User: The target is PNPL.19 from Nocardiopsis: MNSTVITSFGYRHPGGIPTNADLVVDLRHRLYNPPEDPKVRAAMVAATGLEEHVRAYVLATDGADEVISEILAAMDTLRAQKGRPLRVAIGCQGGRHRSVVIAAEVASATGATVVHRDVTLPVIR

The starting nanobody, numbered sequentially along its chain, is: EVQLVESGGGLVQTGDSLRLSCAASGSTSGIYIMAWFRQAPGKQRELVARVFSTGTTAYADFAKVRFTISRDTAKQTVYLQMSSLRPEDTAVYYCAVLARTRRYWGQGTQVTVSS

Structure prediction before any mutation:
């Protein structure tokens, strides 16, 4: 059993960066791709990265595979250095979309446990 | 090292369907994206479709309606179901995988669509 834990979070939430993280990934300025149609954008805001259509939208965004590759490479380096399971924190502004989707992919690719800290919390304005 | 073997190409008529297969072998435990690309004569290689480790798929615009990518993780095999084929789909189709930071390519399989 892989005991590495990937936590998704939102920078806008008062809990801040998860404590004791070995690696903190900041997606606030990566994969930003709001839908242009206001109705689609509102529906996306109401949804979360746990839903397949949100997952597909985020992963179709330019740079998604590079972001995942970079995180996996950083994790390999840190795992080799520390010789133990990692605590990885992946954040976006709200912690409901980008960080949720990317954390799930990274966890799936590595066999790690994923925890979505803020995905069910209310949207913070 | 990952080895990729494509199959399922051939000569077909406009409107036909084909199913391409690509089996991955070797050090496959790190594969997290499997994809199909194609390259027509005189053109640059272009993405057709990707499937991620969670099973989520993404398609190039030209492929969204007529092509379906799928993955059998237990067999480490990726498929491309192509329907309503057109002469413009004539190309060598390449399987690709992304494992950690390295991309691996198959040798390609020719698809030729006649009028």
């Amino acid at each position: 059993m892989n005991s590495t834990v990937i936590t998704s979070f939102g920078y806008r939430h008062p809990g801040g960066i998860p404590t004791n993280a070995d690696l903190v990934v900041d997606l606030r300025h990566r994969l930003y791709n709001p839908p242009e149609d206001p109705k689609v954008r509102a529906a996306m805001v109401a949804a979360t990265g746990l839903e397949e259509h949100v997952r597909a939208y985020v992963l179709a965004t330019d740079g998604a595979d590079e972001v995942i590759s970079e995180i996996l490479a950083a994790m390999d380096t840190l795992r080799a250095q520390k010789g133990r399971p990692l605590r990885v924190a992946i954040g976006c502004q709200g912690g409901r979309h980008r960080s949720v989707v990317i954390a799930a992919e990274v966890a799936s690719a590595t066999g790690a446990t994923v925890v979505h800290r803020d995905v069910t919390l209310p949207v913070i304005r | 090292e990952v080895q990729l073997v494509e199959s399922g190409g051939g000569l077909v008529q406009t409107g036909d369907s084909l199913r391409l297969s690509c089996a991955a072998s070797g050090s496959t435990s790190g594969i997290y994206i499997m994809a199909w690309f194609r390259q027509a004569p005189g053109k640059q290689r272009e993405l057709v479709a990707r499937v991620f480790s969670t099973g989520t798929t993404a398609y190039a615009d030209f492929a969204k309606v007529r092509f379906t990518i799928s993955r059998d993780t237990a067999k480490q095999t990726v498929y491309l179901q192509m329907s309503s084929l057109r002469p413009e789909d004539t190309a060598v189709y390449y399987c690709a995988v992304l494992a950690r930071t390295r991309r691996y390519w198959g040798q390609g399989t020719q698809v030729t669509v006649s009028s």

Reply: However plausible, the structures and binding effects here are computed, not measured.

User: Binder R103, in CDR3, forms a salt bridge with target D65. Could R103H boost binding?

Reply: No, it is predicted to reduce binding, and no reliable pose emerges. Histidine, shorter and mostly uncharged, probably cannot maintain the bridge.

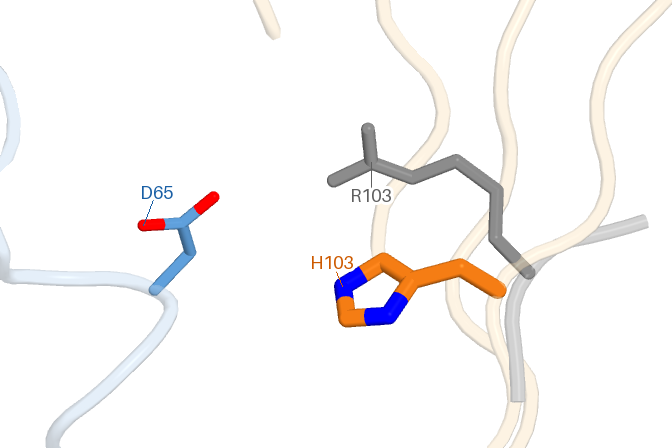
R103H beside target D65, with the old side chain gray, the new one orange and target residues blue. In every panel, a dashed line is a polar contact in that particular model; the discussion ignores those that don't recur across predictions.

User: Binder F52, in CDR2, rests against target L59, I68 and E105. Does F52L reduce affinity?

Reply: Yes, predicted affinity drops. The mutant's placement is uncertain, but leucine may underfill this largely hydrophobic patch.

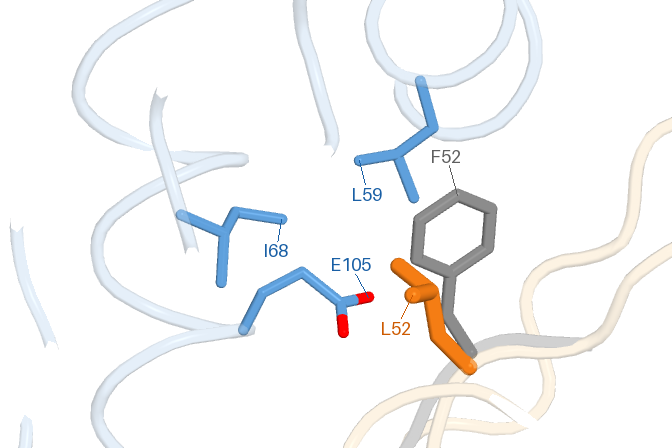
F52L overlaid on the earlier pose, with target L59, I68 and E105.

User: Binder Y32, in CDR1, contacts target I68, L72 and A109, while binder R100 pairs with target D76. Do Y32F and R100G together improve the binder?

Reply: It appears so in the predictions, and this mutant becomes the incumbent. F32 lies against target I68, S69 and L72. The backbones of binder G100 and T54 gain hydrogen bonds to target S69 and E105, respectively. Shedding a hydroxyl may suit the nonpolar surface, and glycine may let CDR3 approach closer, but their effects cannot be separated.

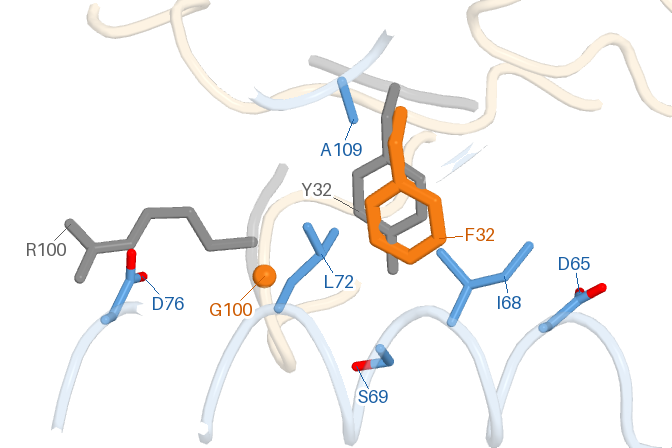
Y32F and R100G with target D65, I68, S69, L72, D76 and A109.

User: Binder T56 hydrogen-bonds to target E52 and R55 and leans on R55, A56 and L59; binder L98 grazes target D65. Should I prioritize T56S with L98I?

Reply: No, deprioritize the pair; predicted binding falls sharply, with no dependable pose. Losing threonine's methyl may cost packing, though L98I could also be responsible.

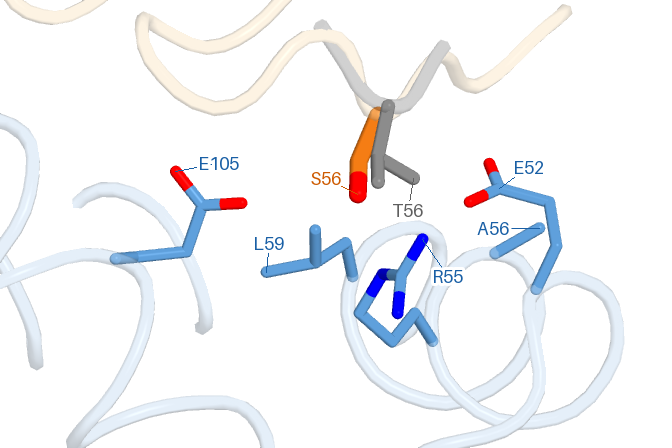
T56S overlaid on the earlier pose, with target E52, R55, A56, L59 and E105.

User: Binder F32 touches target I68, S69 and L72. What's the effect of F32L?

Reply: Negative, and strongly so in the predictions. The new contacts are uncertain, but this helical surface may need a broad aromatic ring.

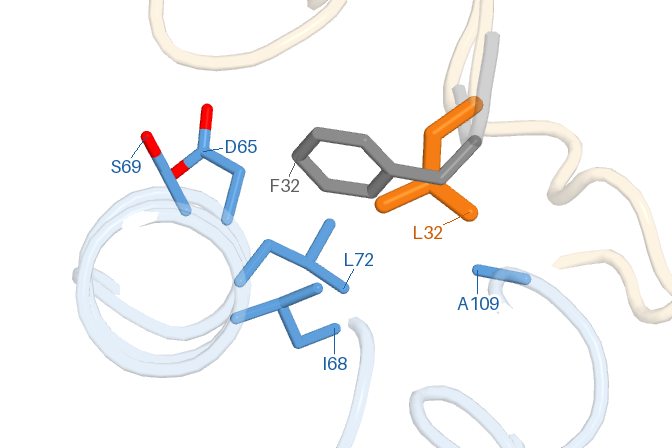
F32L with target D65, I68, S69, L72 and A109.

User: Binder T56 sits among target E52, R55, A56 and L59. Could T56L boost binding?

Reply: No, a large loss is predicted, and the complex has no trustworthy arrangement. Leucine is longer and branches farther from the backbone than threonine, so it may fit poorly.

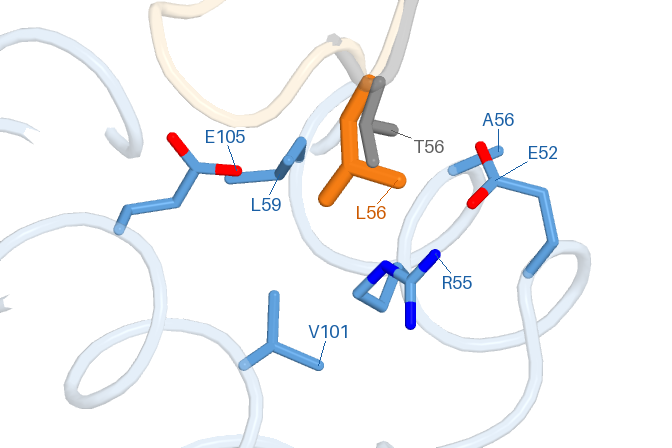
T56L overlaid on the earlier pose, with target E52, R55, A56, L59, V101 and E105.

User: Does F52G, removing the binder's ring from target L59, I68 and E105, reduce affinity?

Reply: Yes, computed affinity falls greatly. No clear pose remains, presumably because glycine leaves the hydrophobic patch uncovered.

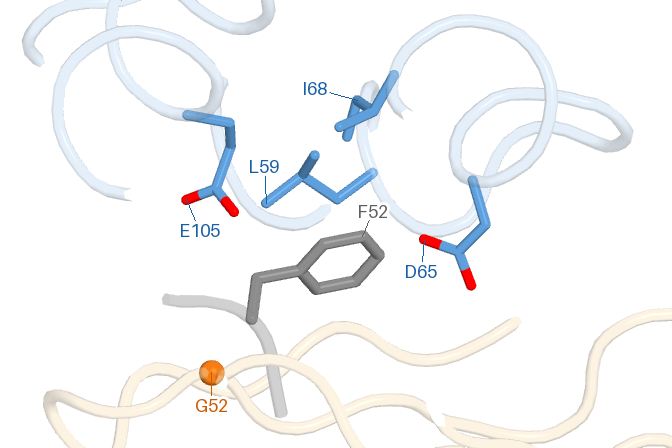
F52G with target L59, D65, I68 and E105.

User: Binder A58, in CDR2, sits against target A60. Is the binder improved by A58N?

Reply: It appears so; predicted binding rises, and the incumbent now includes N58. The asparagine only brushes target L59 and A60. Elsewhere, binder G30 gains a backbone-to-backbone hydrogen bond with target A109, binder T54 meets target A104, and binder I33 loses its packing against target D65. The local contacts don't explain the gain; a small shift in pose might.

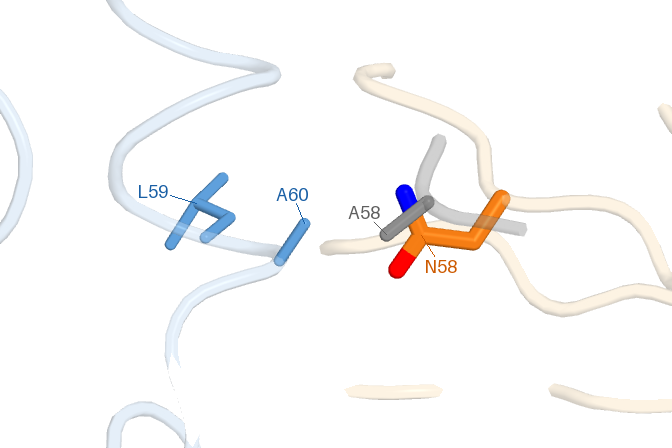
A58N with target L59 and A60.

User: Binder S53, in CDR2, hydrogen-bonds with target E105 and S108 and nestles against S108 and A109. Should I prioritize S53H?

Reply: No, this mutant is expected to bind much more weakly. Its pose is unresolved, but with the present neighbors, histidine may disrupt serine's close hydrogen bonds.

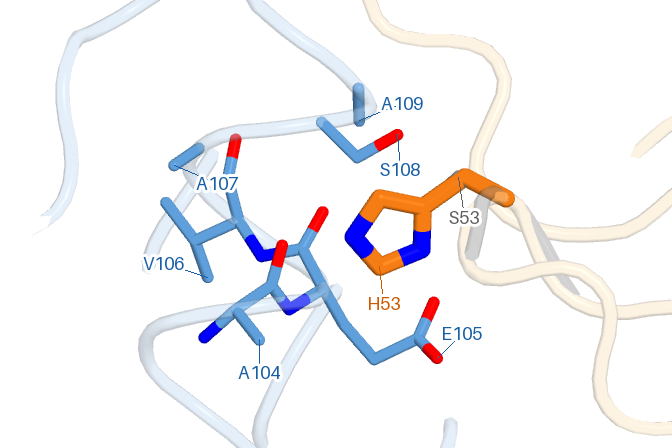
S53H overlaid on the earlier pose, with target A104 through A109.

User: Binder S29 skims target A109, binder F52 covers target L59, I68 and E105, and binder G100's backbone bonds to target S69. What's the effect of combining S29N, F52N and G100A?

Reply: Negative, with a large predicted loss and no credible pose. Putting polar asparagine on the hydrophobic patch is a likely cause, though none of the three replacements is isolated.

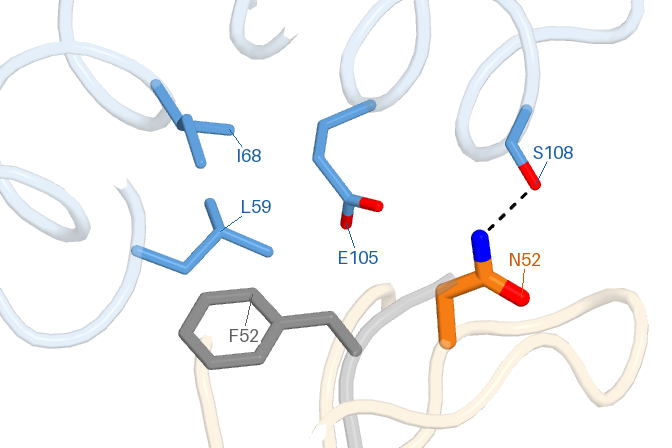
F52N with target L59, I68, E105 and S108.

User: Binder F32 now contacts target D65, I68, S69 and L72, and binder S53 bonds to target E105 and S108. Could F32L with S53K boost binding?

Reply: No, modelled binding is far weaker, and the binder cannot be placed reliably. F32L is unfavorable alone in an earlier design, and lysine evidently offers no rescue despite the nearby charge of target E105.

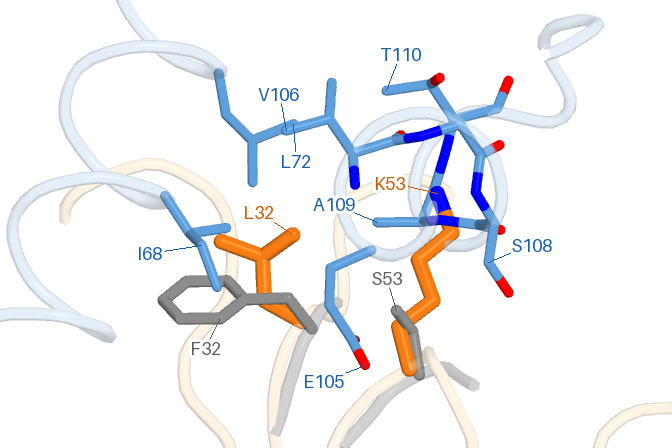
F32L and S53K overlaid on the earlier pose, with target I68, L72 and E105 through T110.

User: Binder N58 lightly touches target L59 and A60. Does N58D reduce affinity?

Reply: No, predicted affinity stays about level, so the incumbent keeps N58. Aspartate rests on target A60, suggesting that this spot tolerates a negative charge on a side chain of similar size.

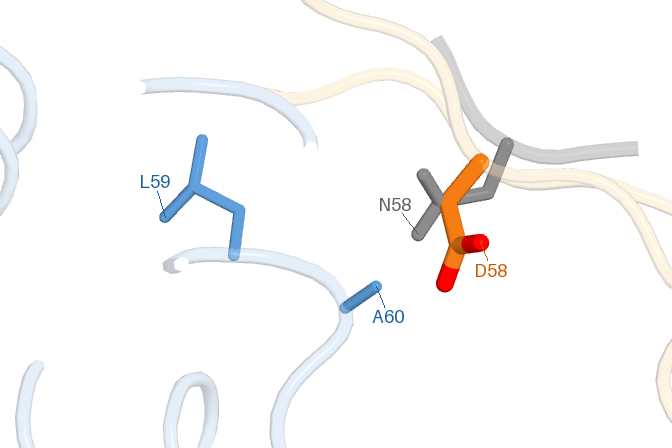
N58D with target L59 and A60.

User: Binder S53 engages target E105, S108 and A109; binder T54 meets target A104 and bonds to E105; binder T56 bonds to target E52 and contacts A56 and L59. Do S53H, T54S and T56V together improve the binder?

Reply: It appears so; computed binding strengthens, making this the incumbent. H53 hydrogen-bonds to the backbone and side chain of target S108 and lies against S108 and A109. S54 bonds to target R55 and E105, and V56 presses on target R55, A56 and L59. Binder I33 and L98 gain packing with target D65, as does binder N58 with target A60, while binder G30 loses its bond to target A109.

Valine keeps threonine's shape, which may matter more than the hydroxyl. Since S53H alone fares badly, its neighbors probably accommodate it, perhaps because the smaller S54 leaves room.

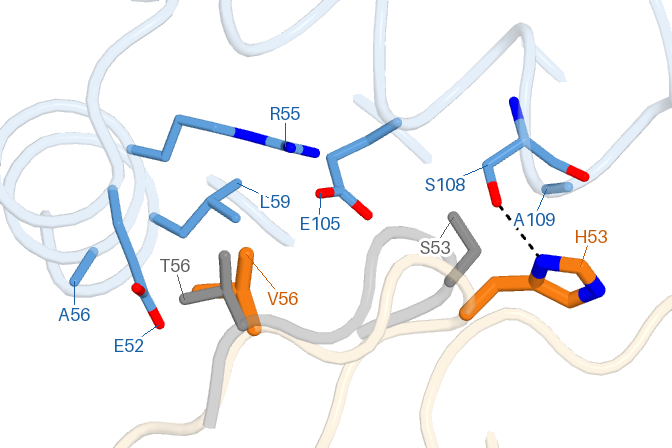
T56V and S53H with target E52, R55, A56, L59, E105, S108 and A109.

User: Binder N58 contacts target A60, and binder G100's backbone bonds to target S69. Should I prioritize N58M with G100T?

Reply: No, deprioritize them; predicted binding falls steeply. M58 reaches target L59 and A60, and T100 keeps the backbone bond while adding target L72 and A73. However, binder R50 loses its hydrogen bond to target L59's backbone, and binder F52 and L98 lose packing with target I68 and D65, respectively. Either replacement's bulk may pry the central contacts apart.

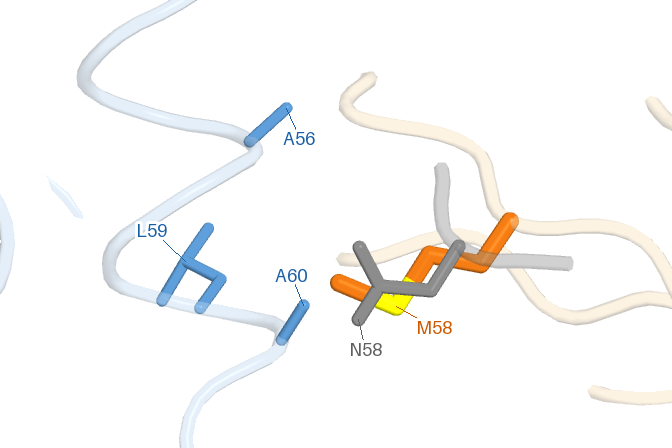
N58M with target A56, L59 and A60.

User: Binder V56 fits against target R55, A56 and L59. What's the effect of V56A?

Reply: Negative, by a wide predicted margin. Alanine makes only glancing contact with target E52, R55, L59 and E105, and is probably too small to fill valine's space.

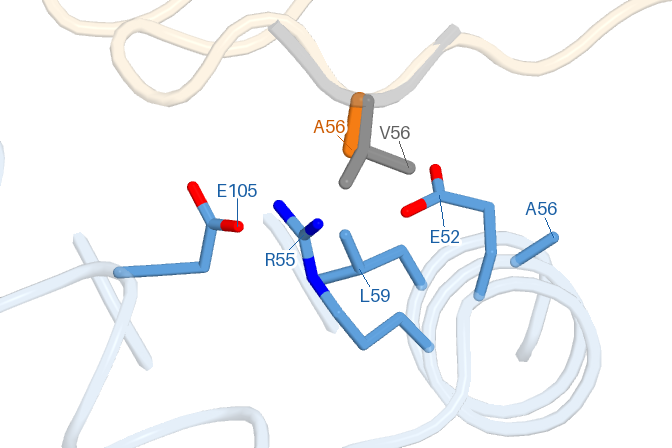
V56A with target E52, R55, A56, L59 and E105.

User: Binder F52 still lies against target L59, I68 and E105. Could F52W boost binding?

Reply: Yes, it is predicted to, and W52 joins the incumbent. It keeps those contacts and adds target A64 and D65, while binder H53 and S54 gain backbone hydrogen bonds to target E105. The larger ring likely fills the patch more completely.

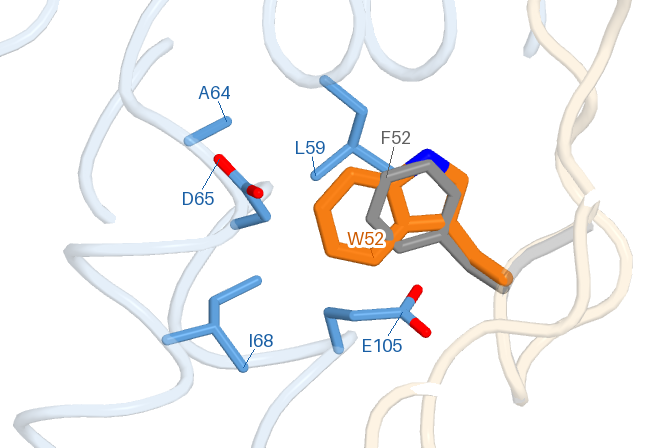
F52W with target L59, A64, D65, I68 and E105.

User: Which design is best overall?

Reply: The incumbent, carrying Y32F, F52W, S53H, T54S, T56V, A58N and R100G, is predicted to bind far better than the start: EVQLVESGGGLVQTGDSLRLSCAASGSTSGIFIMAWFRQAPGKQRELVARVWHSGVTNYADFAKVRFTISRDTAKQTVYLQMSSLRPEDTAVYYCAVLAGTRRYWGQGTQVTVSS

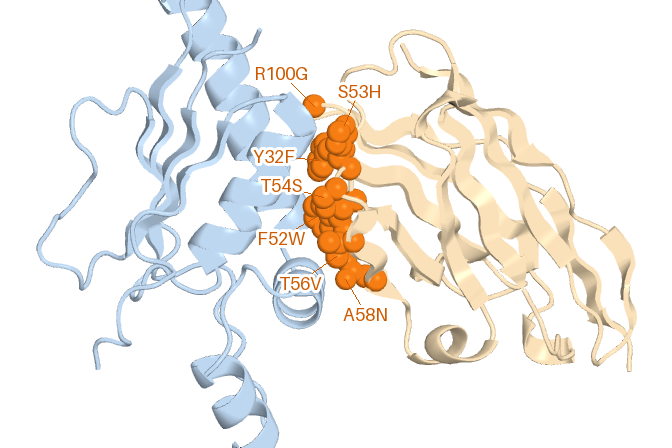
The final complex, with the target pale blue, the binder pale orange and side chains differing from the start as orange spheres.

User: What does this target want from a binder?

Reply: The predictions favor two aromatic binder residues on the target's helices: W52 by target L59 and I68, and F32 by target I68 and L72. They also favor a compact, beta-branched side chain at binder position 56. Around these, binder H53 and S54 hydrogen-bond to target S108 and E105, binder R103 pairs with target D65, and binder G100 offers its backbone to target S69. Asparagine or aspartate suits binder position 58.

In the binder, they disfavor removing either aromatic ring, trading R103 for histidine, placing alanine or leucine at 56, introducing H53 without its accompanying replacements, and enlarging 58 and 100 together.